Target, a zinc-responsive transcriptional regulator from Spirochaetia (possibly one domain of it): MSMKIGEVAKRTDLAVSAIRYYESIGLVKPVNRSESGYRLYDPKCVDRILFIRKAQQSGLELQQISELLNLQGKEFTSQVCKTVQALIQRRRNELSDRIQKMQQMDRALQKLEKACVTRGVDFCPAISSLIDETMEEKSAKTQKTKPGKSKQGNRF

Starting design, a 65-residue minibinder: SREIMEAIIDELFEFIKELFEEVRELDSSGSSSEEIRDAKLALIGMLTSAIFKLLSIIRESEDSQ

Predicted starting complex, target first:
């Protein structure tokens, strides 16, 4: 099913000029021309334009987007399969580390929330929780020293 | 949900950008580890196909109204 550039613009929520620009730099091309000479595009062209738009929004350069489109659907050999698996595992480990940090933050907030419910009284729950943690640290720690040294006047 | 799938797409593009940078670094350093380079390019191609699939699912779910 083919469509003119106006329908492509409507489906992609882009100006016609943006689509013509992508065509002028070779990222998009019509599949045929009508009897009247109008460019005709197919539904795969709509998907391609949506991909290009999203890639630009993500900060990719047009040259990189062209490379992505040329690599799409490329099969890989068993020779590189283990290396691809290792690259994916590396990314999963990075994501797992981020998840752990967010879970630590959630647990810290849960302790603050519980301190508020348990004590029920007075005021700023953050202050009450900090006071409790400070008192526990003081029971494990000794007294603070007094401030410092008296000045002696020396001239250079 | 659409918000979750769009967030996944954003993460996939970040992964692609990192892989591109690593390939560029291999090429500029004169490294000729062709197997690692080919694996990174193959992965970029797979991630690109995954993004296309996610975008089509988002469109189909909105068209089902």

The site was largely helical. Binder helix 1 laid Phe13 against target Phe51, Lys54, Ala55, Ser58 and Leu60, and paired its glutamates with target Arg90, Arg91 and Arg98. Helix 2 gathered Thr48, Ile51, Phe52 and Leu55 around target Phe51, and also reached the target's Leu71, Leu87 and loop residue Phe76.

All structures and changes in binding were computed, not measured. Each step edited the template, meaning the best design so far.

## Step 1: Ala42Gly

Binder Ala42, on helix 2, rested against target Phe76. Swapping in Ala42Gly was predicted to leave an equally good binder, and the template stayed. Glycine only grazed target Lys74 and Phe76, so the methyl group probably contributed little.

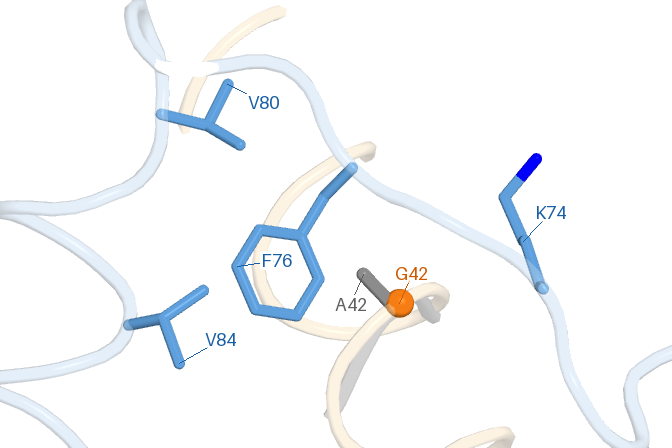
Ala42Gly near target Lys74 and Phe76, with the old side chain gray, the new residue orange and target residues blue. Here and below, any dashes link polar atoms that lie close in one sampled model; the text goes by what most predictions agree on, which may be fewer bonds.

## Step 2: Asp38Phe, Ile51Gln, Phe52Tyr

Binder Asp38 grazed target Val80, Ile51 lay on target Phe51, and Phe52 sat among target Asp47, Arg48, Phe51, Leu69 and Gln72. Predicted affinity declined from the template's.

Phe38 gained packing on target Phe76 and Val80, while binder Met46 lost Phe76. Gln51 and Tyr52 both stayed on target Phe51. Polar groups may have suited that ring poorly, though no edit was isolated.

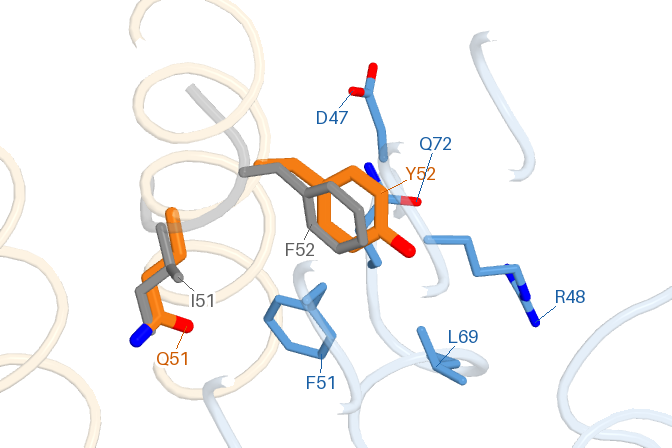
Phe52Tyr and Ile51Gln beside target Arg48, Phe51, Leu69 and Gln72.

## Step 3: Arg24Phe

Binder Arg24, on helix 1, just reached target Gln64. For the Arg24Phe variant, binding was expected to be on par with the template's, and the edit was not kept. The ring only brushed target Glu67, suggesting a position too peripheral to reward a hydrophobic group.

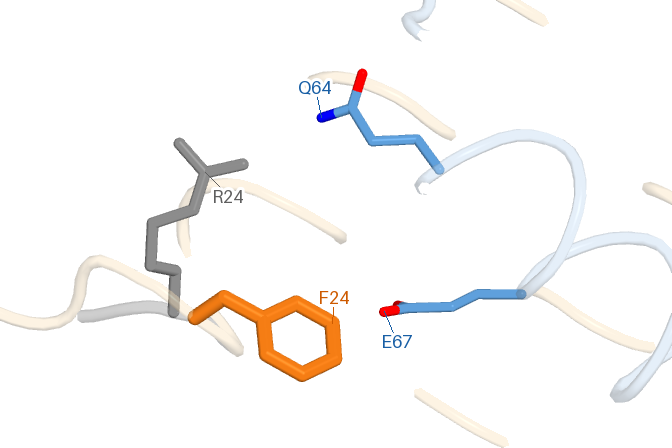
Arg24Phe near target Gln64 and Glu67.

## Step 4: Glu22Phe, Leu55Phe, Arg59Gly

Binder Glu22 formed a salt bridge with target Arg90, Leu55 lay on target Phe51, and Arg59 skimmed target Val46, Asp47 and Leu50. Introduced together, the edits were a large setback for predicted binding.

Phe55 spread over target Leu50, Phe51 and Lys54, but Phe22 and Gly59 held no lasting contact. The lost salt bridge and a helix-loosening glycine were both plausible costs.

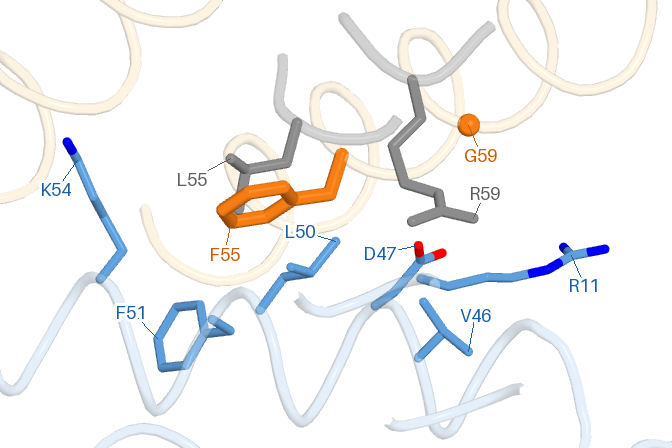
Leu55Phe and Arg59Gly with target Asp47, Leu50, Phe51 and Lys54.

## Step 5: Phe20Leu

Binder Phe20, on helix 1, leaned on target Gln64, Glu67 and Leu68. Swapping in Phe20Leu gave a stronger predicted binder, which became the template.

Leucine packed only against target Gln64, so added contact did not explain the gain. This partly polar edge may have accommodated a bulky ring poorly.

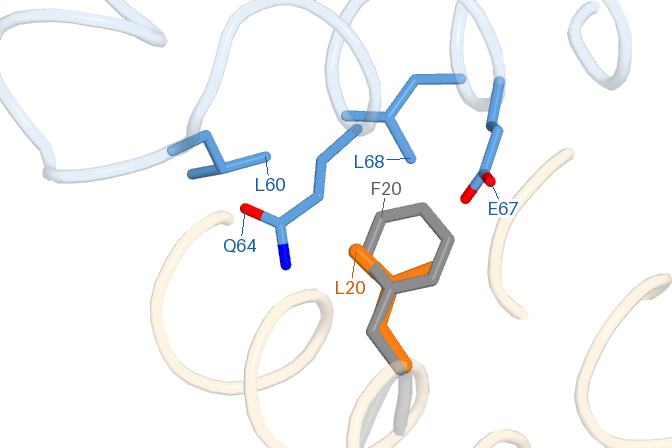
Phe20Leu beside target Gln64, Glu67 and Leu68.

## Step 6: Phe13Met, Glu22Tyr, Glu35Gln

Binder Phe13 nestled among target Phe51, Lys54, Ala55 and Ser58. Glu22 paired with target Arg90, and Glu35 grazed target Gln79, Val80 and Thr83. Computed affinity fell below the template's.

Met13 kept the same neighbours and Gln35 hydrogen-bonded to the backbone of target Gln79, but Tyr22 found no partner. Losing the salt bridge, or trading a rigid ring for a flexible chain, may have outweighed the new bond.

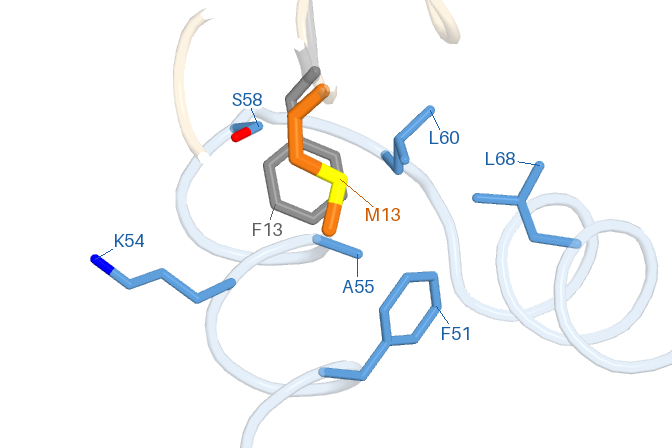
Phe13Met among target Phe51, Lys54, Ala55 and Ser58.

## Step 7: Phe15Leu, Leu20Phe, Asp38Phe

Binder Phe15 lay on target Arg91 and Leu20 on target Gln64, while Asp38 skimmed target Val80. For this variant, binding was expected to be weaker than the template's.

Leu15 and Phe38 kept those neighbours, and Phe20 met target Glu67 and Leu68. Salt bridges to target Arg90 and Arg98 disappeared. Reversing step 5 probably accounted for some of the decline.

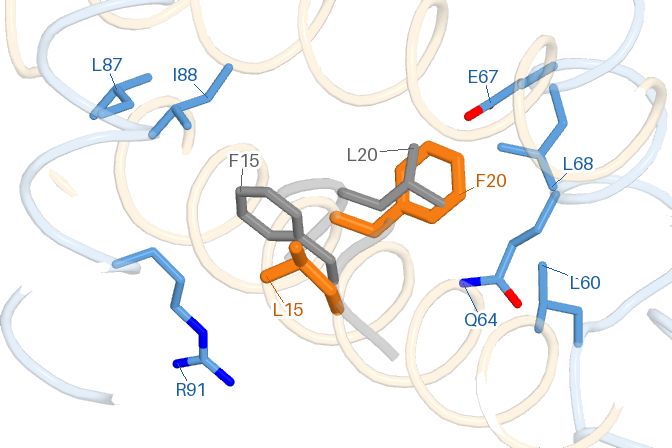
Leu20Phe and Phe15Leu with target Gln64, Glu67, Leu68 and Arg91.

## Step 8: Leu20Ala, Glu22Ala, Phe52Met

Binder Leu20 touched target Gln64, Glu22 paired with target Arg90, and Phe52 sat among target Arg48, Phe51, Leu69 and Gln72. Together, the edits were a setback for modelled binding.

Neither alanine held a contact, and Met52 gained target Asp47 but lost Leu69. Binder Arg59 also came near the like-charged target Arg11. The missing salt bridge and aromatic ring were likely contributors.

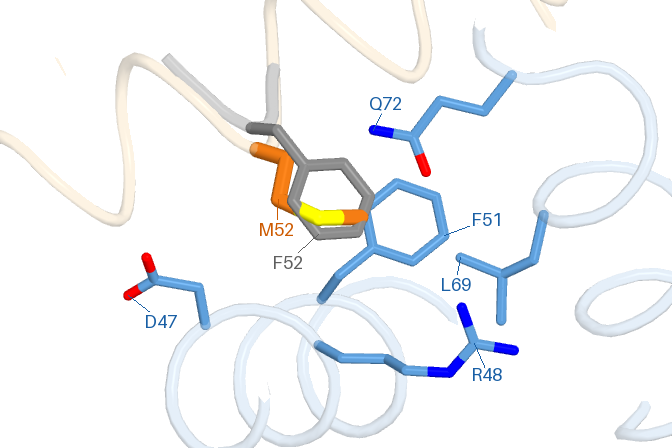
Phe52Met among target Asp47, Arg48, Phe51, Leu69 and Gln72.

## Step 9: Lys17Tyr, Ser49Gln, Phe52Ile

Binder Lys17 lay on target Leu60 and hydrogen-bonded to the target backbone at Ser58, as Ser49 did at Gly73. Phe52 contacted target Arg48, Phe51, Leu69 and Gln72. Swapping in the three edits left a weaker predicted binder.

Tyr17 disengaged, Gln49 only brushed target Gln72, and Ile52 retained just target Phe51. The lost backbone bonds and isoleucine's shorter reach could each have mattered.

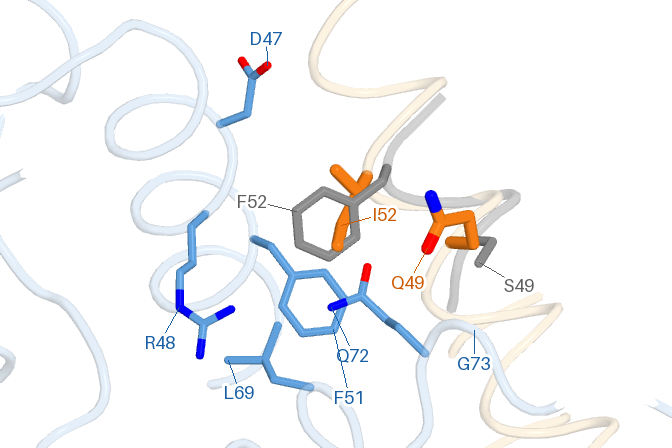
Phe52Ile and Ser49Gln near target Phe51, Gln72 and Gly73.

## Step 10: Glu11Ser, Phe15Met, Thr48Gln

Binder Glu11 bridged target Arg91 and Arg98, Phe15 lay on target Arg91, and Thr48 met target Phe51, Leu68 and Gln72. Predicted affinity dropped far below the template's.

Ser11 and Met15 lost hold of the target. Gln48 stayed on target Phe51 and Leu68, bonding to the latter's backbone, while packing on target Leu87 vanished elsewhere. A looser grip on the arginines, or a long polar chain among hydrophobic neighbours, may have been responsible.

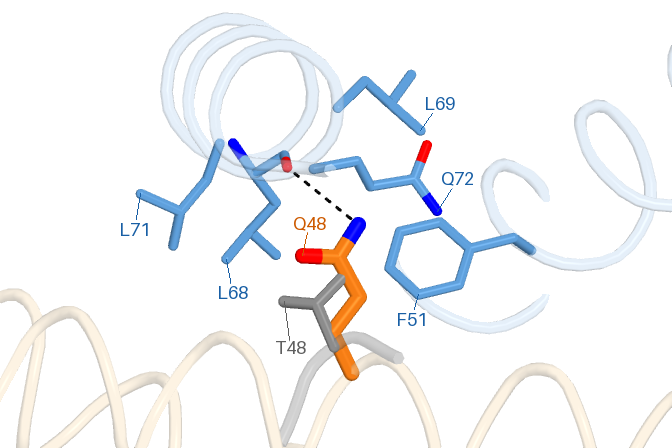
Thr48Gln beside target Phe51, Leu68 and Gln72.

## Step 11: Ile16Glu

Binder Ile16, on helix 1, rested on target Leu68. For the Ile16Glu variant, binding was expected to match the template's, so the edit was not kept.

Glutamate still packed there, presumably through its methylene groups. Binder Asp10 gained a hydrogen bond to target Ser58 as Lys17 lost its own, so small changes may have cancelled.

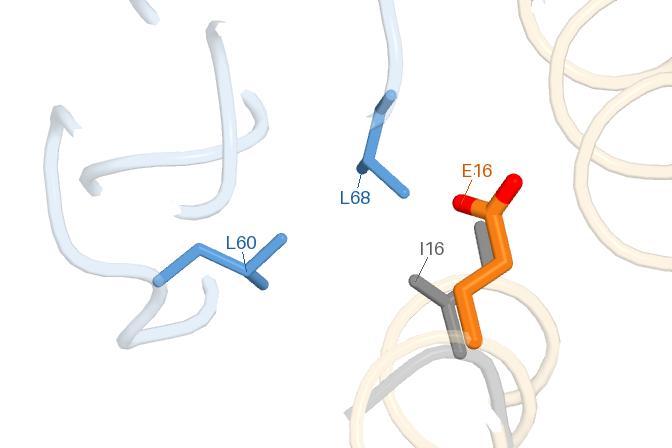
Ile16Glu near target Leu60 and Leu68.

## Step 12: Phe15Gln, Glu35Ile, Gly45Lys

Binder Phe15 lay on target Arg91. Glu35 skimmed target Gln79, Val80 and Thr83, and Gly45 scarcely reached target Leu71, Gln72 and Gly73. Introduced together, the edits improved predicted binding, and all were carried forward.

Lys45 stretched along target Leu71, Gln72 and Phe76 and hydrogen-bonded to the backbone of target Lys74. Gln15 hydrogen-bonded to target Arg91, whose salt bridge with binder Glu11 gave way to one with Glu22. Ile35 remained marginal. Filling the space beside the loop and giving the arginine a polar partner were both plausible gains, though not separable.

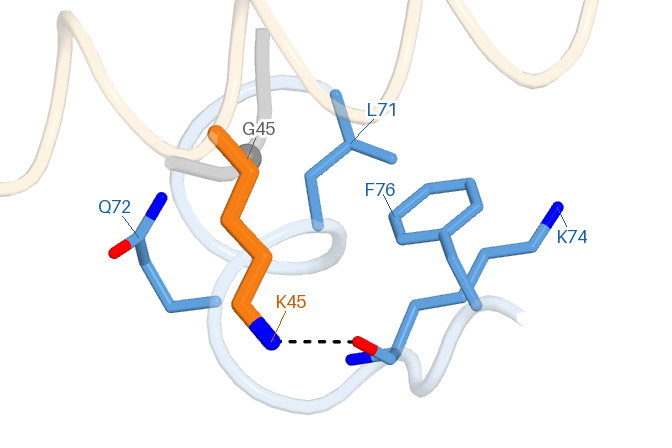
Gly45Lys with target Leu71, Gln72, Lys74 and Phe76.

## Step 13: Leu20Glu, Leu55Glu, Arg59Ile

In the new template, binder Leu20 touched target Gln64 and Leu68, Leu55 lay on target Phe51, and Arg59 formed a salt bridge with target Asp47. Computed affinity declined steeply.

Glu20 kept only glancing contact, Glu55 left target Phe51 for Lys54, and Ile59 settled on target Leu50. Uncovering part of the aromatic ring and breaking the charge pair probably both hurt.

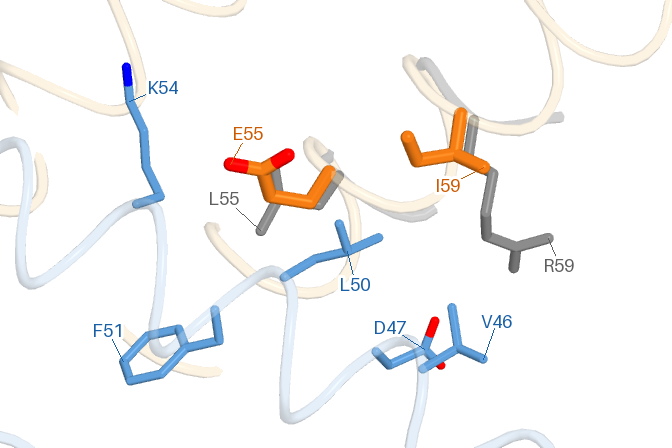
Arg59Ile and Leu55Glu beside target Asp47, Leu50, Phe51 and Lys54.

## Step 14: Leu12Phe

Binder Leu12, on helix 1, had no consistent target contact. Swapping in Leu12Phe left an equally good binder by prediction, and the template stood. The ring found no partner either, which likely explained the indifference.

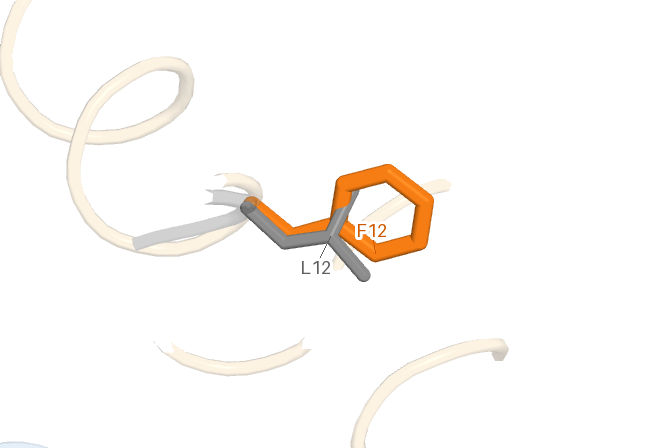
Leu12Phe, with no target residue close enough to be drawn.

## Step 15: Lys40His, Thr48Val, Ser56Glu

On binder helix 2, Lys40 lay on target Leu87, Thr48 met target Phe51 and Gln72, and Ser56 had no regular partner. Predicted affinity improved, and this variant became the template.

His40 kept target Leu87, Val48 added target Leu68, and Glu56 brushed target Asp47. Valine replaced threonine's hydroxyl with a methyl at similar size, which plausibly suited its hydrophobic neighbours, although the other edits may have shared in the gain.

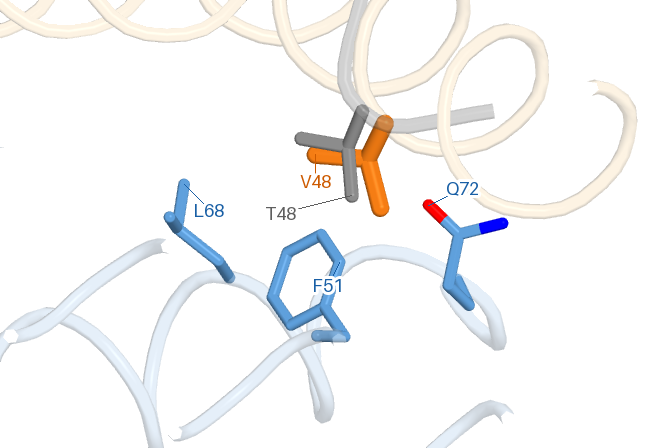
Thr48Val among target Phe51, Leu68 and Gln72.

## Step 16: Leu20Ser

Binder Leu20 now rested on target Leu68. For the Leu20Ser variant, binding was expected to be level with the template's, and leucine stayed.

Serine held no contact. This suggested that step 5 owed more to removing phenylalanine than to any packing by leucine.

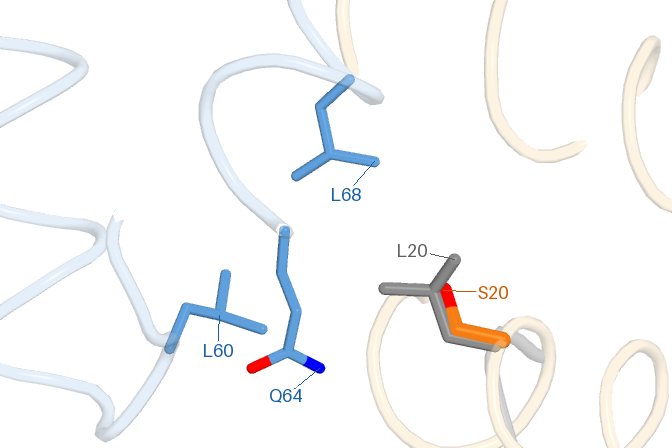
Leu20Ser near target Leu60, Gln64 and Leu68.

## Step 17: Phe13Ala, Ala39Phe, Lys45Arg

Binder Phe13 sat among target Phe51, Lys54, Ala55, Ser58 and Leu60, and Ala39 against target Thr83 and Val84. Lys45 engaged target Leu71, Gln72, Lys74 and Phe76. Introduced together, the edits were a major setback for predicted binding.

Ala13 merely grazed target Ser58 and Leu60, Phe39 held no contact, and Arg45 kept only target Leu71. An emptied pocket, an oversized ring and the lost loop bond could all have contributed.

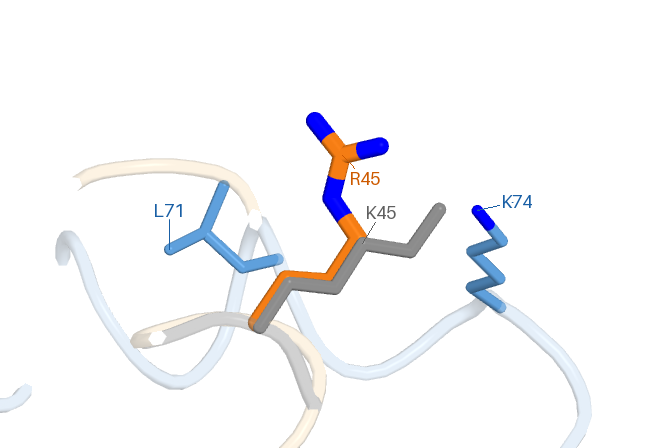
Lys45Arg near target Leu71 and Lys74, with the old binder laid onto the new pose.

## The final design

The best design came from step 15: SREIMEAIIDELFEQIKELLEEVRELDSSGSSSEIIRDAHLALIKMLVSAIFKLLEIIRESEDSQ

It carried Phe15Gln, Leu20 in place of phenylalanine, Glu35Ile, Lys40His, Gly45Lys, Thr48Val and Ser56Glu. Its predicted binding was far better than the starting design's, and its interface was modelled with confidence.

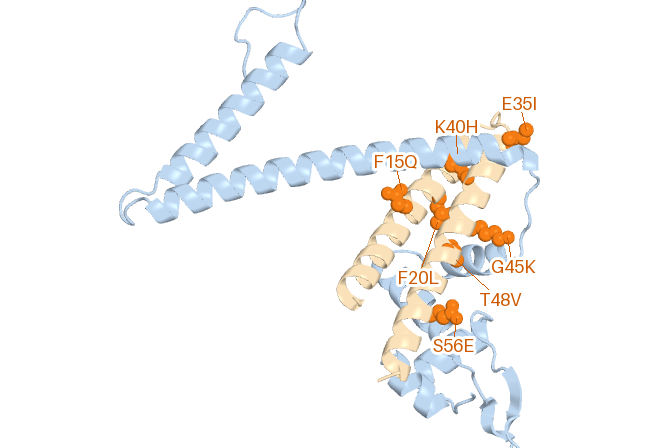
The final complex, with the target pale blue, the binder pale orange and side chains that differ from the start as orange spheres.

## What this target wants

The predictions favored hydrophobic cover around target Phe51: phenylalanine at binder positions 13 and 52, and aliphatic side chains at 48, 51 and 55. They also favored a small residue at binder position 39 and a lysine at 45 reaching the target loop. Around that core, the favored design matched target Arg90, Arg91 and Arg98 with binder Glu11, Gln15, Glu18 and Glu22, and target Asp47 with binder Arg59. Most of these preferences were inferred from combined edits.

The single edits tried at binder positions 12, 16, 24 and 42 made little predicted difference. The predictions argued against phenylalanine at binder position 20 and, less directly, against removing Glu22 or Arg59, shrinking Phe13 or Phe52, or adding polar groups around target Phe51.